Editing a minibinder against a KfrA domain protein

The target was a KfrA N-terminal DNA-binding domain-containing protein from Gammaproteobacteria, possibly just one domain of it. The binder's site lay on a group of helices and connecting loops, rich in lysine and arginine but with a few acidic residues. Nothing was measured: all structures and outcomes came from a prediction model.

Target sequence: MTDKRPVQLVESIKTKQDKNDKAIEDALDTLQRDVKKGVTKPTMDNLVKLCQLSEGAIRKRKWAVLRLKAIKKSAKSSIEKTATVPKPKSEVELLRKRVRDLLTENAVLFEEALGLKGQLKRRDSEIRILERKLSMKIQNHTRKE

Starting minibinder, 87 residues: SDDDFEGPNLIIKQTYPLSEKEEAEEKGDDFMDDFVEEYEEKGEISPIMRMYEEEDGYVNVYLFFATAKDFDTDEFKKKAKEFLYNN

Here is the predicted structure of the unmutated complex.
């Protein structure tokens, strides 16, 4: 059927994209000032908080990613040395962490398996439809009179 | 690019001591910029979001991606964990 509303849909999408672009620009301006003042760090998480858009949405705009990298480079020139030597508190805490990591990995795999089951169910339905169509063709072919 | 992405169908998890939460955020940025970006530019990976979960003195970082059709997610996960462990 003919699409009677492409202009209004196109204008709505463009207006939303312009609003999001401005939100990201304003967030980057704020982040740059706050980083220069030493109030915050130039991280993607802080940019996400400022503009309320997902990391994926921000990263779709290469100009935004490049600008964040420039802010990071500028902050890095005022040298900040961080010597991190991770030291576990105890063997029990490491083992508890390992167990929780494994349980979380199992939960993630379970969710992934449920998604795959859903895909299989849909494909089984498609196969059932195709089998029905084939059966009807065979019945018509062998049917006389 | 193709619109064959469905997601999230790839999750990378990393765990850090809670005292290192800010370092975990920066390491996540480095991972995205230094490792993932190559795949993103090839159209194989599309970042979606990042989530944090704090538990028992630790922070879990979840990185969510959509992938292109037929992308080898098992090999990517292996390389990604090696990158994160070494960095």
């Amino acid at each position: 059927m003919t699409d009677k509303r492409p202009v209004q849909l196109v204008e709505s999408i463009k207006t939303k994209q312009d609003k999001n672009d401005k939100a990201i620009e304003d967030a980057l301006d704020t982040l740059q000032r706050d980083v220069k003042k030493g109030v915050t760090k130039p991280t993607m998480d802080n940019l996400v908080k400022l503009c309320q858009l997902s990391e994926g949405a921000i990263r779709k705009r290469k100009w935004a990613v490049l600008r964040l990298k420039a802010i990071k480079k500028s902050a890095k020139s005022s040298i900040e040395k961080t010597a991190t030597v991770p030291k576990p508190k105890s063997e029990v805490e490491l083992l508890r962490k390992r167990v929780r990591d494994l349980l979380t990995e199992n939960a993630v795999l379970f969710e992934e398996a449920l998604g795959l089951k859903g895909q299989l169910k849909r494909r089984d339905s498609e196969i059932r439809i195709l089998e029905r169509k084939l059966s009807m063709k065979i019945q018509n072919h062998t049917r006389k009179e | 690019s193709d619109d064959d992405f469905e997601g999230p169908n790839l999750i990378i998890k990393q765990t850090y001591p809670l005292s290192e939460k800010e370092e975990a955020e920066e390491k996540g940025d480095d991972f995205m910029d230094d490792f993932v970006e190559e795949y993103e530019e090839k159209g194989e990976i599309s970042p979606i979001m990042r989530m944090y979960e704090e538990e028992d003195g630790y922070v879990n970082v979840y990185l969510f991606f959509a992938t292109a059709k037929d992308f080898d997610t098992d090999e990517f996960k292996k390389k990604a964990k090696e990158f994160l462990y070494n960095n």

The binder met this site with its first helix and second strand. Each variant was made from the current lead, initially the starting design, and compared with it. Edited residues always belong to the binder.

1. Tyr52Gln replaced a second-strand tyrosine that lay against target Asp45 and hydrogen-bonded to it. The variant was predicted to bind worse and was dropped. Gln52 made no lasting contact, and the binder shifted, bringing its Glu25 against target Thr43. Glutamine can donate hydrogen bonds, but probably lacked the ring's reach and packing surface.

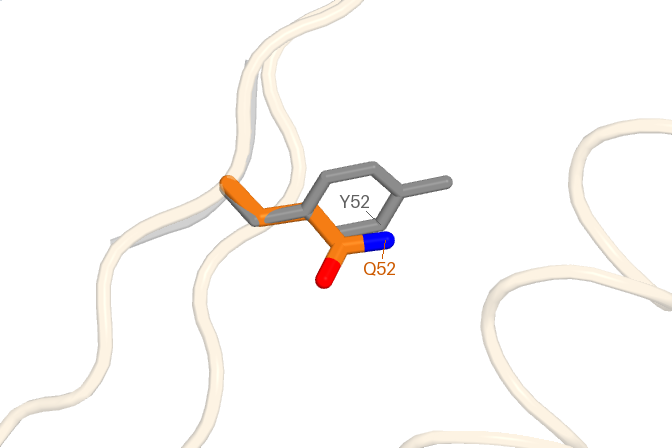
Tyr52Gln, with the old side chain gray and the new one orange; target residues, blue in the close-ups, are too distant to appear here. In every panel, a dashed line is a polar contact in that particular model; the text follows the consensus of the predictions, so the two can differ.

2. Lys21Tyr, Glu22Asp and Glu25Lys in the first helix came with Leu63Gln in the third strand. Glu22 had formed a salt bridge with target Lys41, Glu25 had sat near the like-charged target Asp45, and the other two had no steady contact. The modelled interaction got stronger, making this the current lead. Lys25 packed and paired with target Asp45, though near target Lys49, while Asp22 only grazed target Lys41. In the shifted pose, binder Glu40 gained a salt bridge to target Arg59 and binder Tyr52 lost its hydrogen bond. Turning repulsion into attraction at position 25 was a plausible cause, but no edit was tested alone.

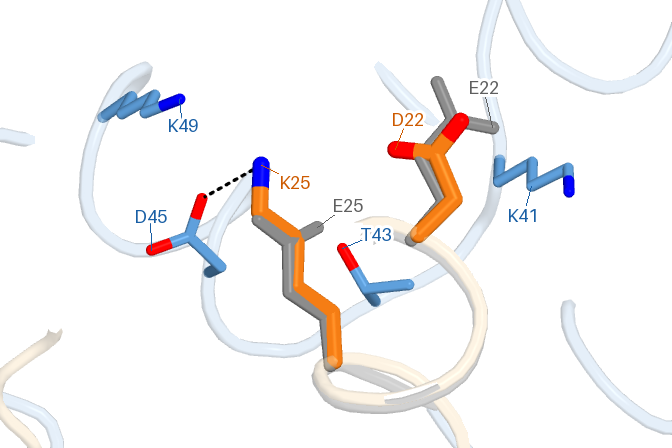
Glu25Lys and Glu22Asp, with target Lys41, Thr43, Asp45 and Lys49.

3. This variant combined Ile11Leu, Lys27Phe, Asp33Glu and Ile48Glu. Ile11 had brushed target Glu111, and Lys27 had no regular partner. Asp33 had paired with target Arg59 and rested on target Lys69, while Ile48 made a backbone hydrogen bond to target Gly56. Predicted binding was about the same, so the lead stayed. Leu11 and Phe27 packed against target Glu111 and Arg100, respectively. Glu33 switched its salt bridge to target Lys72, and binder Glu37 picked up Arg59, so the charges may simply have traded partners. Glu48 kept the backbone bond, which needs no particular side chain.

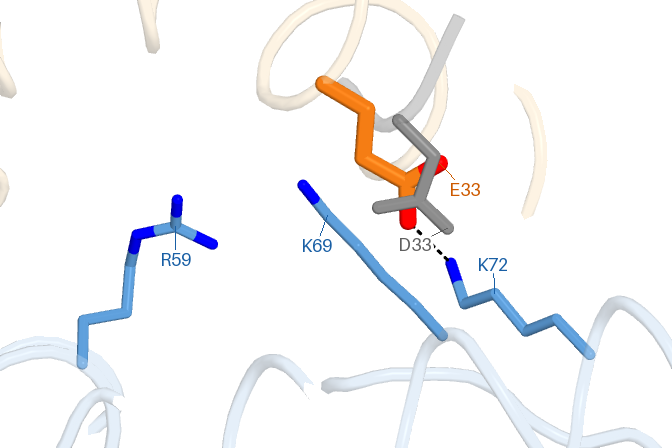
Asp33Glu, with target Arg59, Lys69 and Lys72.

4. Lys13His altered a first-strand residue that lightly touched target Thr104, Ala107 and Phe110, and Met32Glu a helix residue packed against target Arg59. The variant was far inferior by the score, and the model could not place it reliably. Glutamate might have seemed a match for arginine, but the methionine's nonpolar packing may have mattered more. The histidine could also have been responsible.

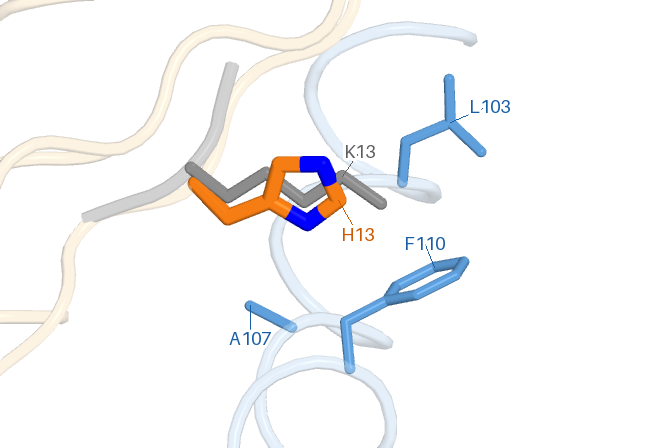
Lys13His laid onto the earlier pose, with target Leu103, Ala107 and Phe110.

5. Glu20Trp replaced a loop residue salt-bridged to target Arg96, and Thr67Asp changed a third-strand residue with no steady contact. This variant was predicted to bind better and became the current lead. The binder moved, Trp20 just brushed target Arg98, and Asp67 found no partner. These contacts did not explain the gain.

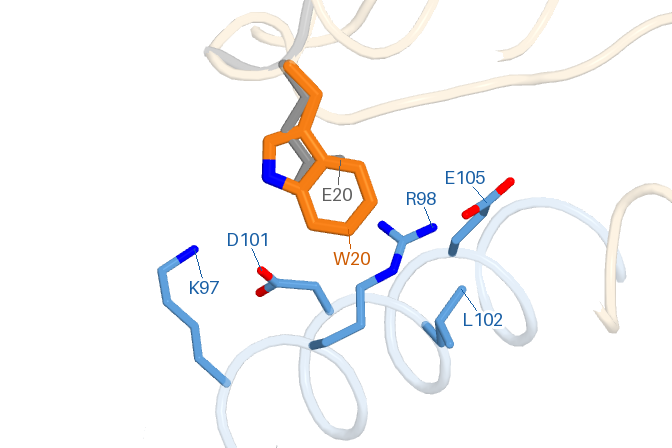
Glu20Trp, with target Lys97, Arg98, Asp101, Leu102 and Glu105.

6. Arg50Phe and Tyr52Phe changed the second strand, where Arg50 paired with target Glu55 and Tyr52 lay against target Asp45. The modelled interaction became much weaker, with no dependable placement. The rings offered neither a positive charge nor a hydroxyl, which probably suited these acidic partners poorly.

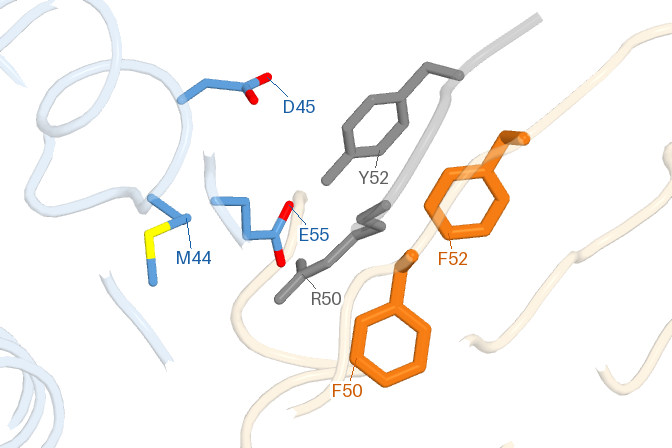
Arg50Phe and Tyr52Phe, with target Met44, Asp45 and Glu55.

7. Lys13Phe, Lys27Met, Asp29Pro and Asn87Thr were made together. Lys13 had grazed target Leu109, while Lys27 and Asn87 had no lasting contacts. Asp29, in the first helix, had nestled against target Thr43, Met44 and Lys72, hydrogen-bonding to the Met44 backbone and pairing with Lys72. Predicted binding was far worse, and the pose was uncertain. Proline was the likeliest cause, since it removes the carboxylate and tends to break helices, though it was not isolated.

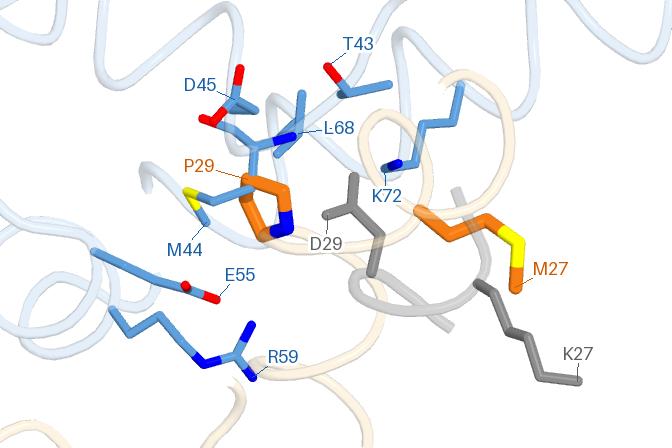
Asp29Pro and Lys27Met laid onto the earlier pose, with nearby target residues including Thr43, Met44 and Lys72.

8. Met32Ile and Glu40Val changed helix residues that met target Arg59, the first by packing and the second by a salt bridge. By the score, the result was greatly inferior. Ile32 still lay against the arginine, but Val40 lost touch. The shifted binder also lost the pairing of its Glu37 with target Lys69 and brought its Arg50 near target Arg59. New contacts from binder Asp3 to target Arg61 and binder Ile11 to target Glu111 did not compensate. Lost charge pairing probably hurt, as may two beta-branched residues in a helix.

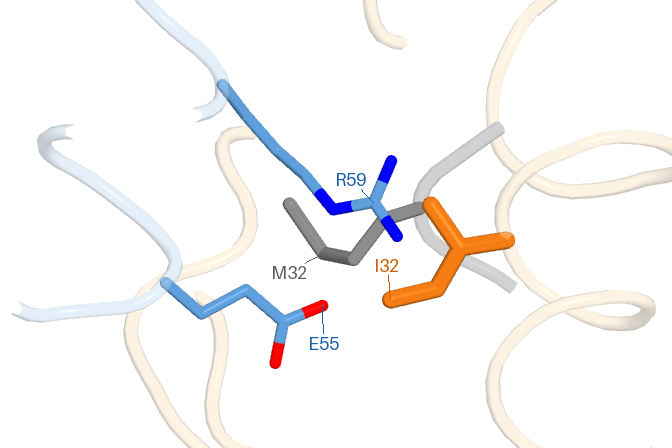
Met32Ile, with target Glu55 and Arg59.

9. Asp3Asn, in a loop, accompanied Lys13His, Gln14Glu and Tyr16Asn in the first strand. Of the old residues, only Lys13 touched the target, lightly at Leu109. The modelled interaction weakened sharply, and no reliable pose emerged. Lost contacts could hardly account for this; the edits may have unsettled the binder's own sheet.

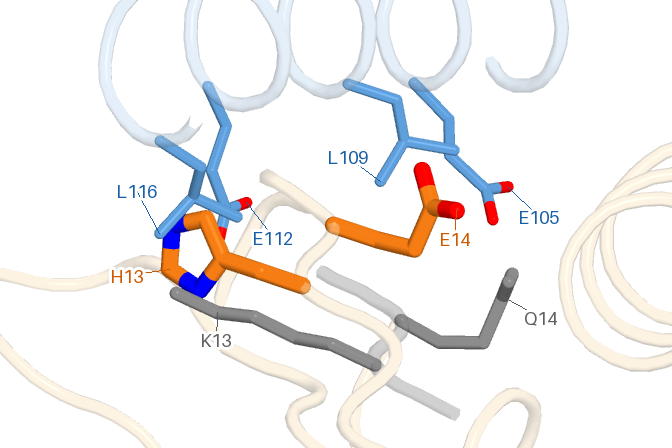
Lys13His and Gln14Glu laid onto the earlier pose, with target Glu105, Leu109, Glu112 and Leu116.

10. Glu26Ser and Glu40Ile replaced helix glutamates paired with target Lys41 and Arg59, respectively. The variant was predicted to bind much worse and could not be placed with confidence. Neither new side chain could form a salt bridge. As in variant 8, removing acid from a helix facing basic residues appeared costly, though Glu40 was never changed alone.

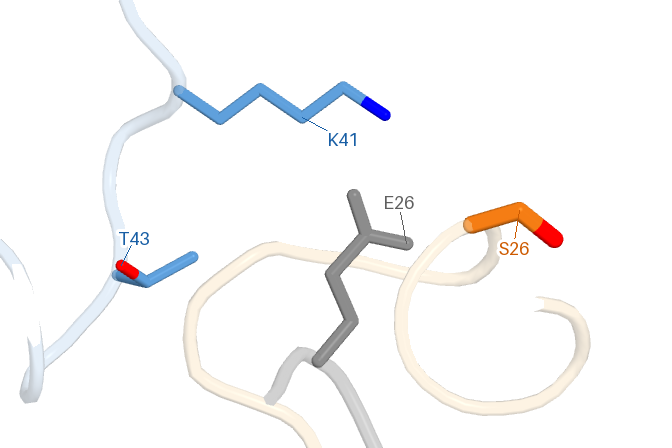
Glu26Ser laid onto the earlier pose, with target Lys41 and Thr43.

11. Arg50His and Tyr52Arg returned to the strand residues touching target Glu55 and Asp45. This pair proved far inferior by the score, leaving the binding mode unresolved. Histidine is shorter than arginine and mostly neutral, and a positive charge at position 52 apparently could not substitute for the original arrangement.

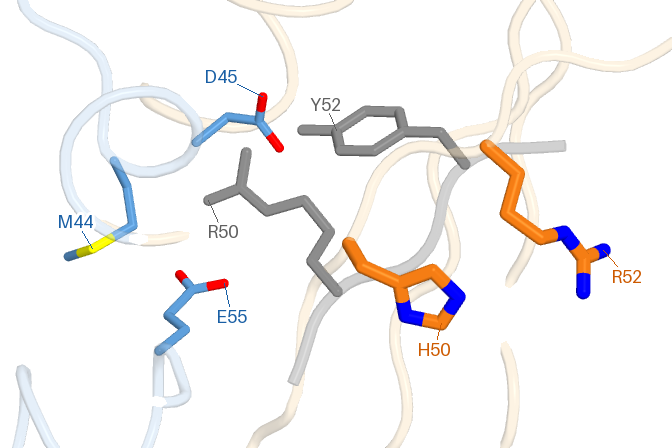
Arg50His and Tyr52Arg laid onto the earlier pose, with target Met44, Asp45 and Glu55.

12. Gln14Leu, Thr15Ser, Trp20Met and Pro47Gly came next. Gln14 had no steady partner, Thr15 and Trp20 skimmed target Glu105 and Arg98, and Pro47 in the second strand rested on target Arg59. The modelled interaction got far weaker. In the altered pose, Gly47 only brushed target Gly56, and the other new residues held no contact. Losing proline's packing and stiffness beside the backbone bond at binder Ile48 may have contributed.

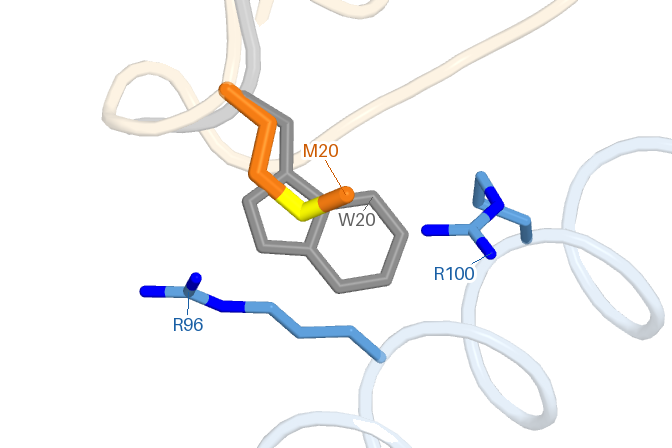
Trp20Met, with target Arg96 and Arg100.

13. Lys25Arg, alone, changed the helix lysine that packed and paired with target Asp45 while lying near target Lys49. It was predicted to bind better and took over as the current lead. The pose adjusted, and Arg25 kept both interactions with Asp45 without the close approach to Lys49. That relief, and a guanidinium group's good fit to a carboxylate, probably explained the gain.

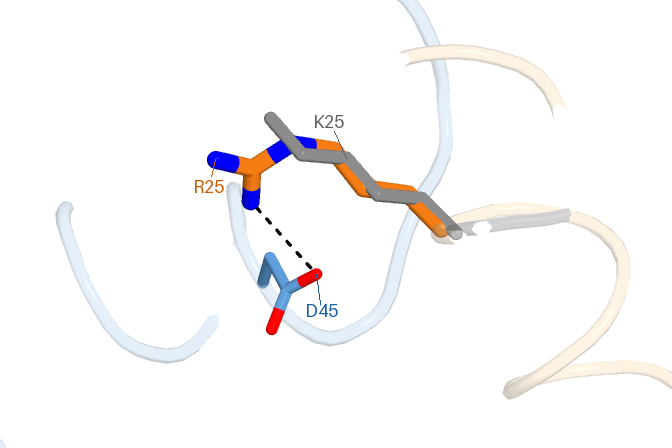
Lys25Arg, with target Asp45.

14. Trp20Gln replaced the loop tryptophan, which by now had no steady target contact. Predicted binding was worse, and the edit was not kept. Gln20 also lacked a partner, while the shifted binder laid its Phe64 on target Phe110. The tryptophan evidently helped in the model, but its contacts did not show how.

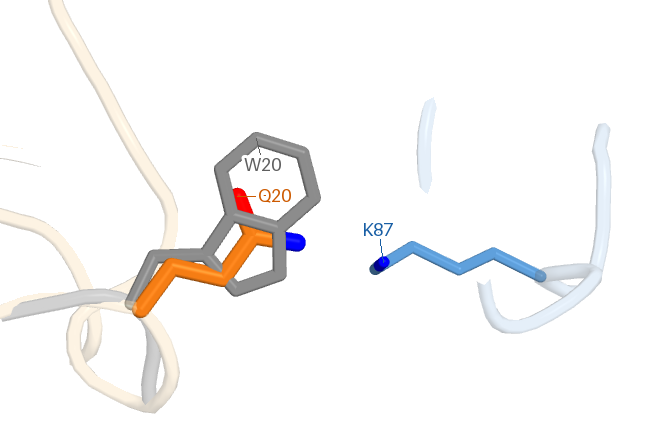
Trp20Gln, with target Lys87.

15. Trp20Met was joined by Asp29Glu, Met32Leu and Asp33Glu. Trp20 had no regular partner, Asp29 sat against target Thr43, Met44 and Lys72, Met32 against target Arg59, and Asp33 against target Arg59 and Lys69. The modelled interaction was much weaker, with no trustworthy pose. Charges were preserved, so shape may have mattered. Glu33 had been tolerated in variant 3, which cast more suspicion on the other edits, including the longer acid at the snug position 29.

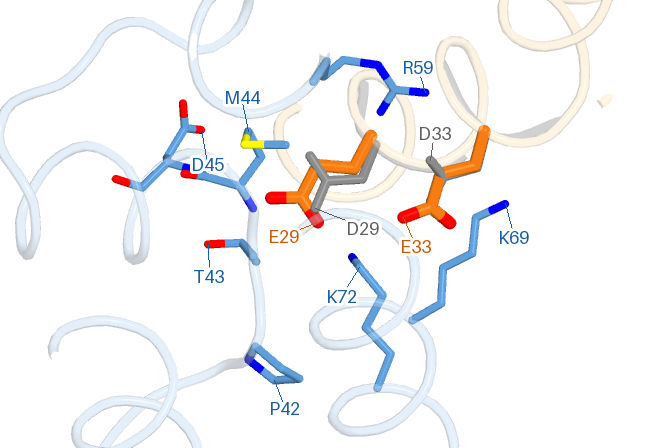
Asp29Glu and Asp33Glu laid onto the earlier pose, with nearby target residues including Met44, Arg59, Lys69 and Lys72.

16. Pro8Glu changed a loop residue with no lasting target contact. The score was essentially unchanged, and the lead was retained. The pose moved, but Glu8 found no partner, suggesting that extra negative charge offered little here.

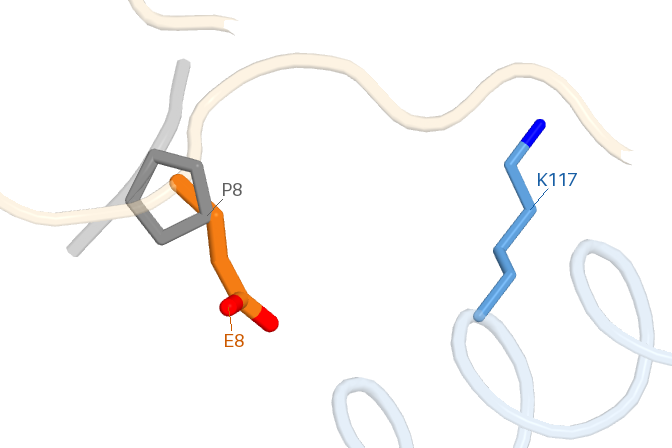
Pro8Glu, with target Lys117.

17. Phe5Ile altered a loop residue without a steady partner, and Arg50Tyr replaced the arginine paired with target Glu55. The variant was predicted to bind far worse, and its placement was unreliable. Every replacement of Arg50 had now accompanied a large loss. That pointed to the salt bridge, although a second edit was always present.

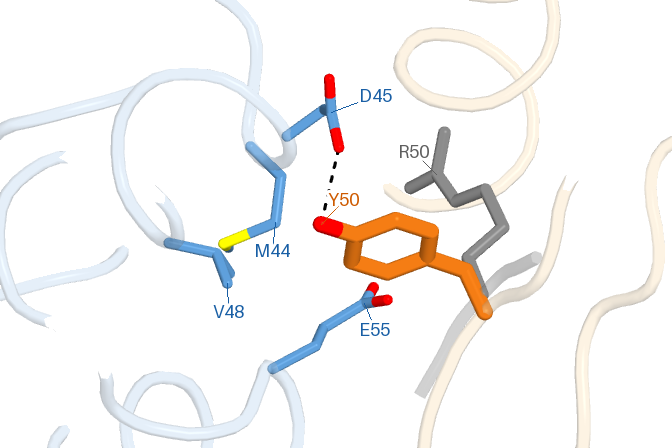
Arg50Tyr, with target Met44, Asp45, Val48 and Glu55.

The best design was variant 13, carrying Glu20Trp, Lys21Tyr, Glu22Asp, Glu25Arg, Leu63Gln and Thr67Asp relative to the start. It was predicted to bind far better than the starting design, with a confidently modelled interface.

Final sequence: SDDDFEGPNLIIKQTYPLSWYDEAREKGDDFMDDFVEEYEEKGEISPIMRMYEEEDGYVNVYQFFADAKDFDTDEFKKKAKEFLYNN

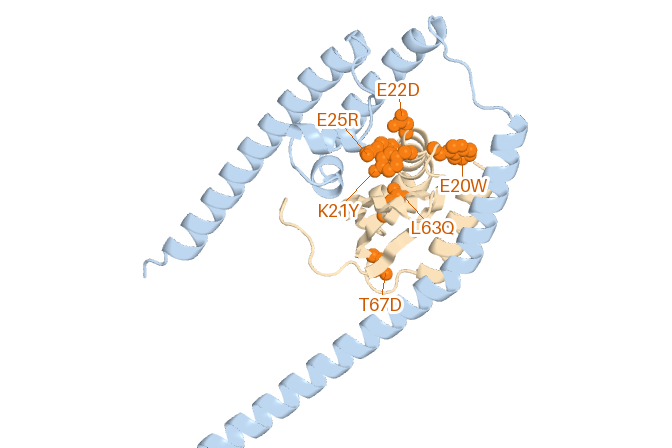
The final complex, with the target pale blue, the binder pale orange and side chains that differ from the start as orange spheres.

The predictions favored an acidic helix face matched to the target's basic residues. Binder Asp22 and Glu26 paired with target Lys41, Asp33 and Glu40 with target Arg59, Glu37 with target Lys69, and Glu41 with target Lys62. Binder Asp29 fitted against target Thr43, Met44 and Lys72, apparently a place for a short acid. At the binder's N-terminus, Ser1 reached target Lys60, and Asp2 reached target Asn20 and Arg61.

The target's acidic spots favored different chemistry: binder Arg25 and the ring and hydroxyl of Tyr52 at target Asp45, and binder Arg50 at target Glu55. Binder Met32 and Pro47 supplied nonpolar packing against target Arg59, while position 48 bonded to target Gly56 through its backbone and tolerated another side chain. Tryptophan was preferred to glutamine at binder position 20, for unclear reasons.

The predictions argued against glutamine at binder position 52 and, less directly because the edits came in groups, against an acid at 25, replacing Arg50 or Met32, stripping the helix of its paired acids, proline at 29 and glycine at 47.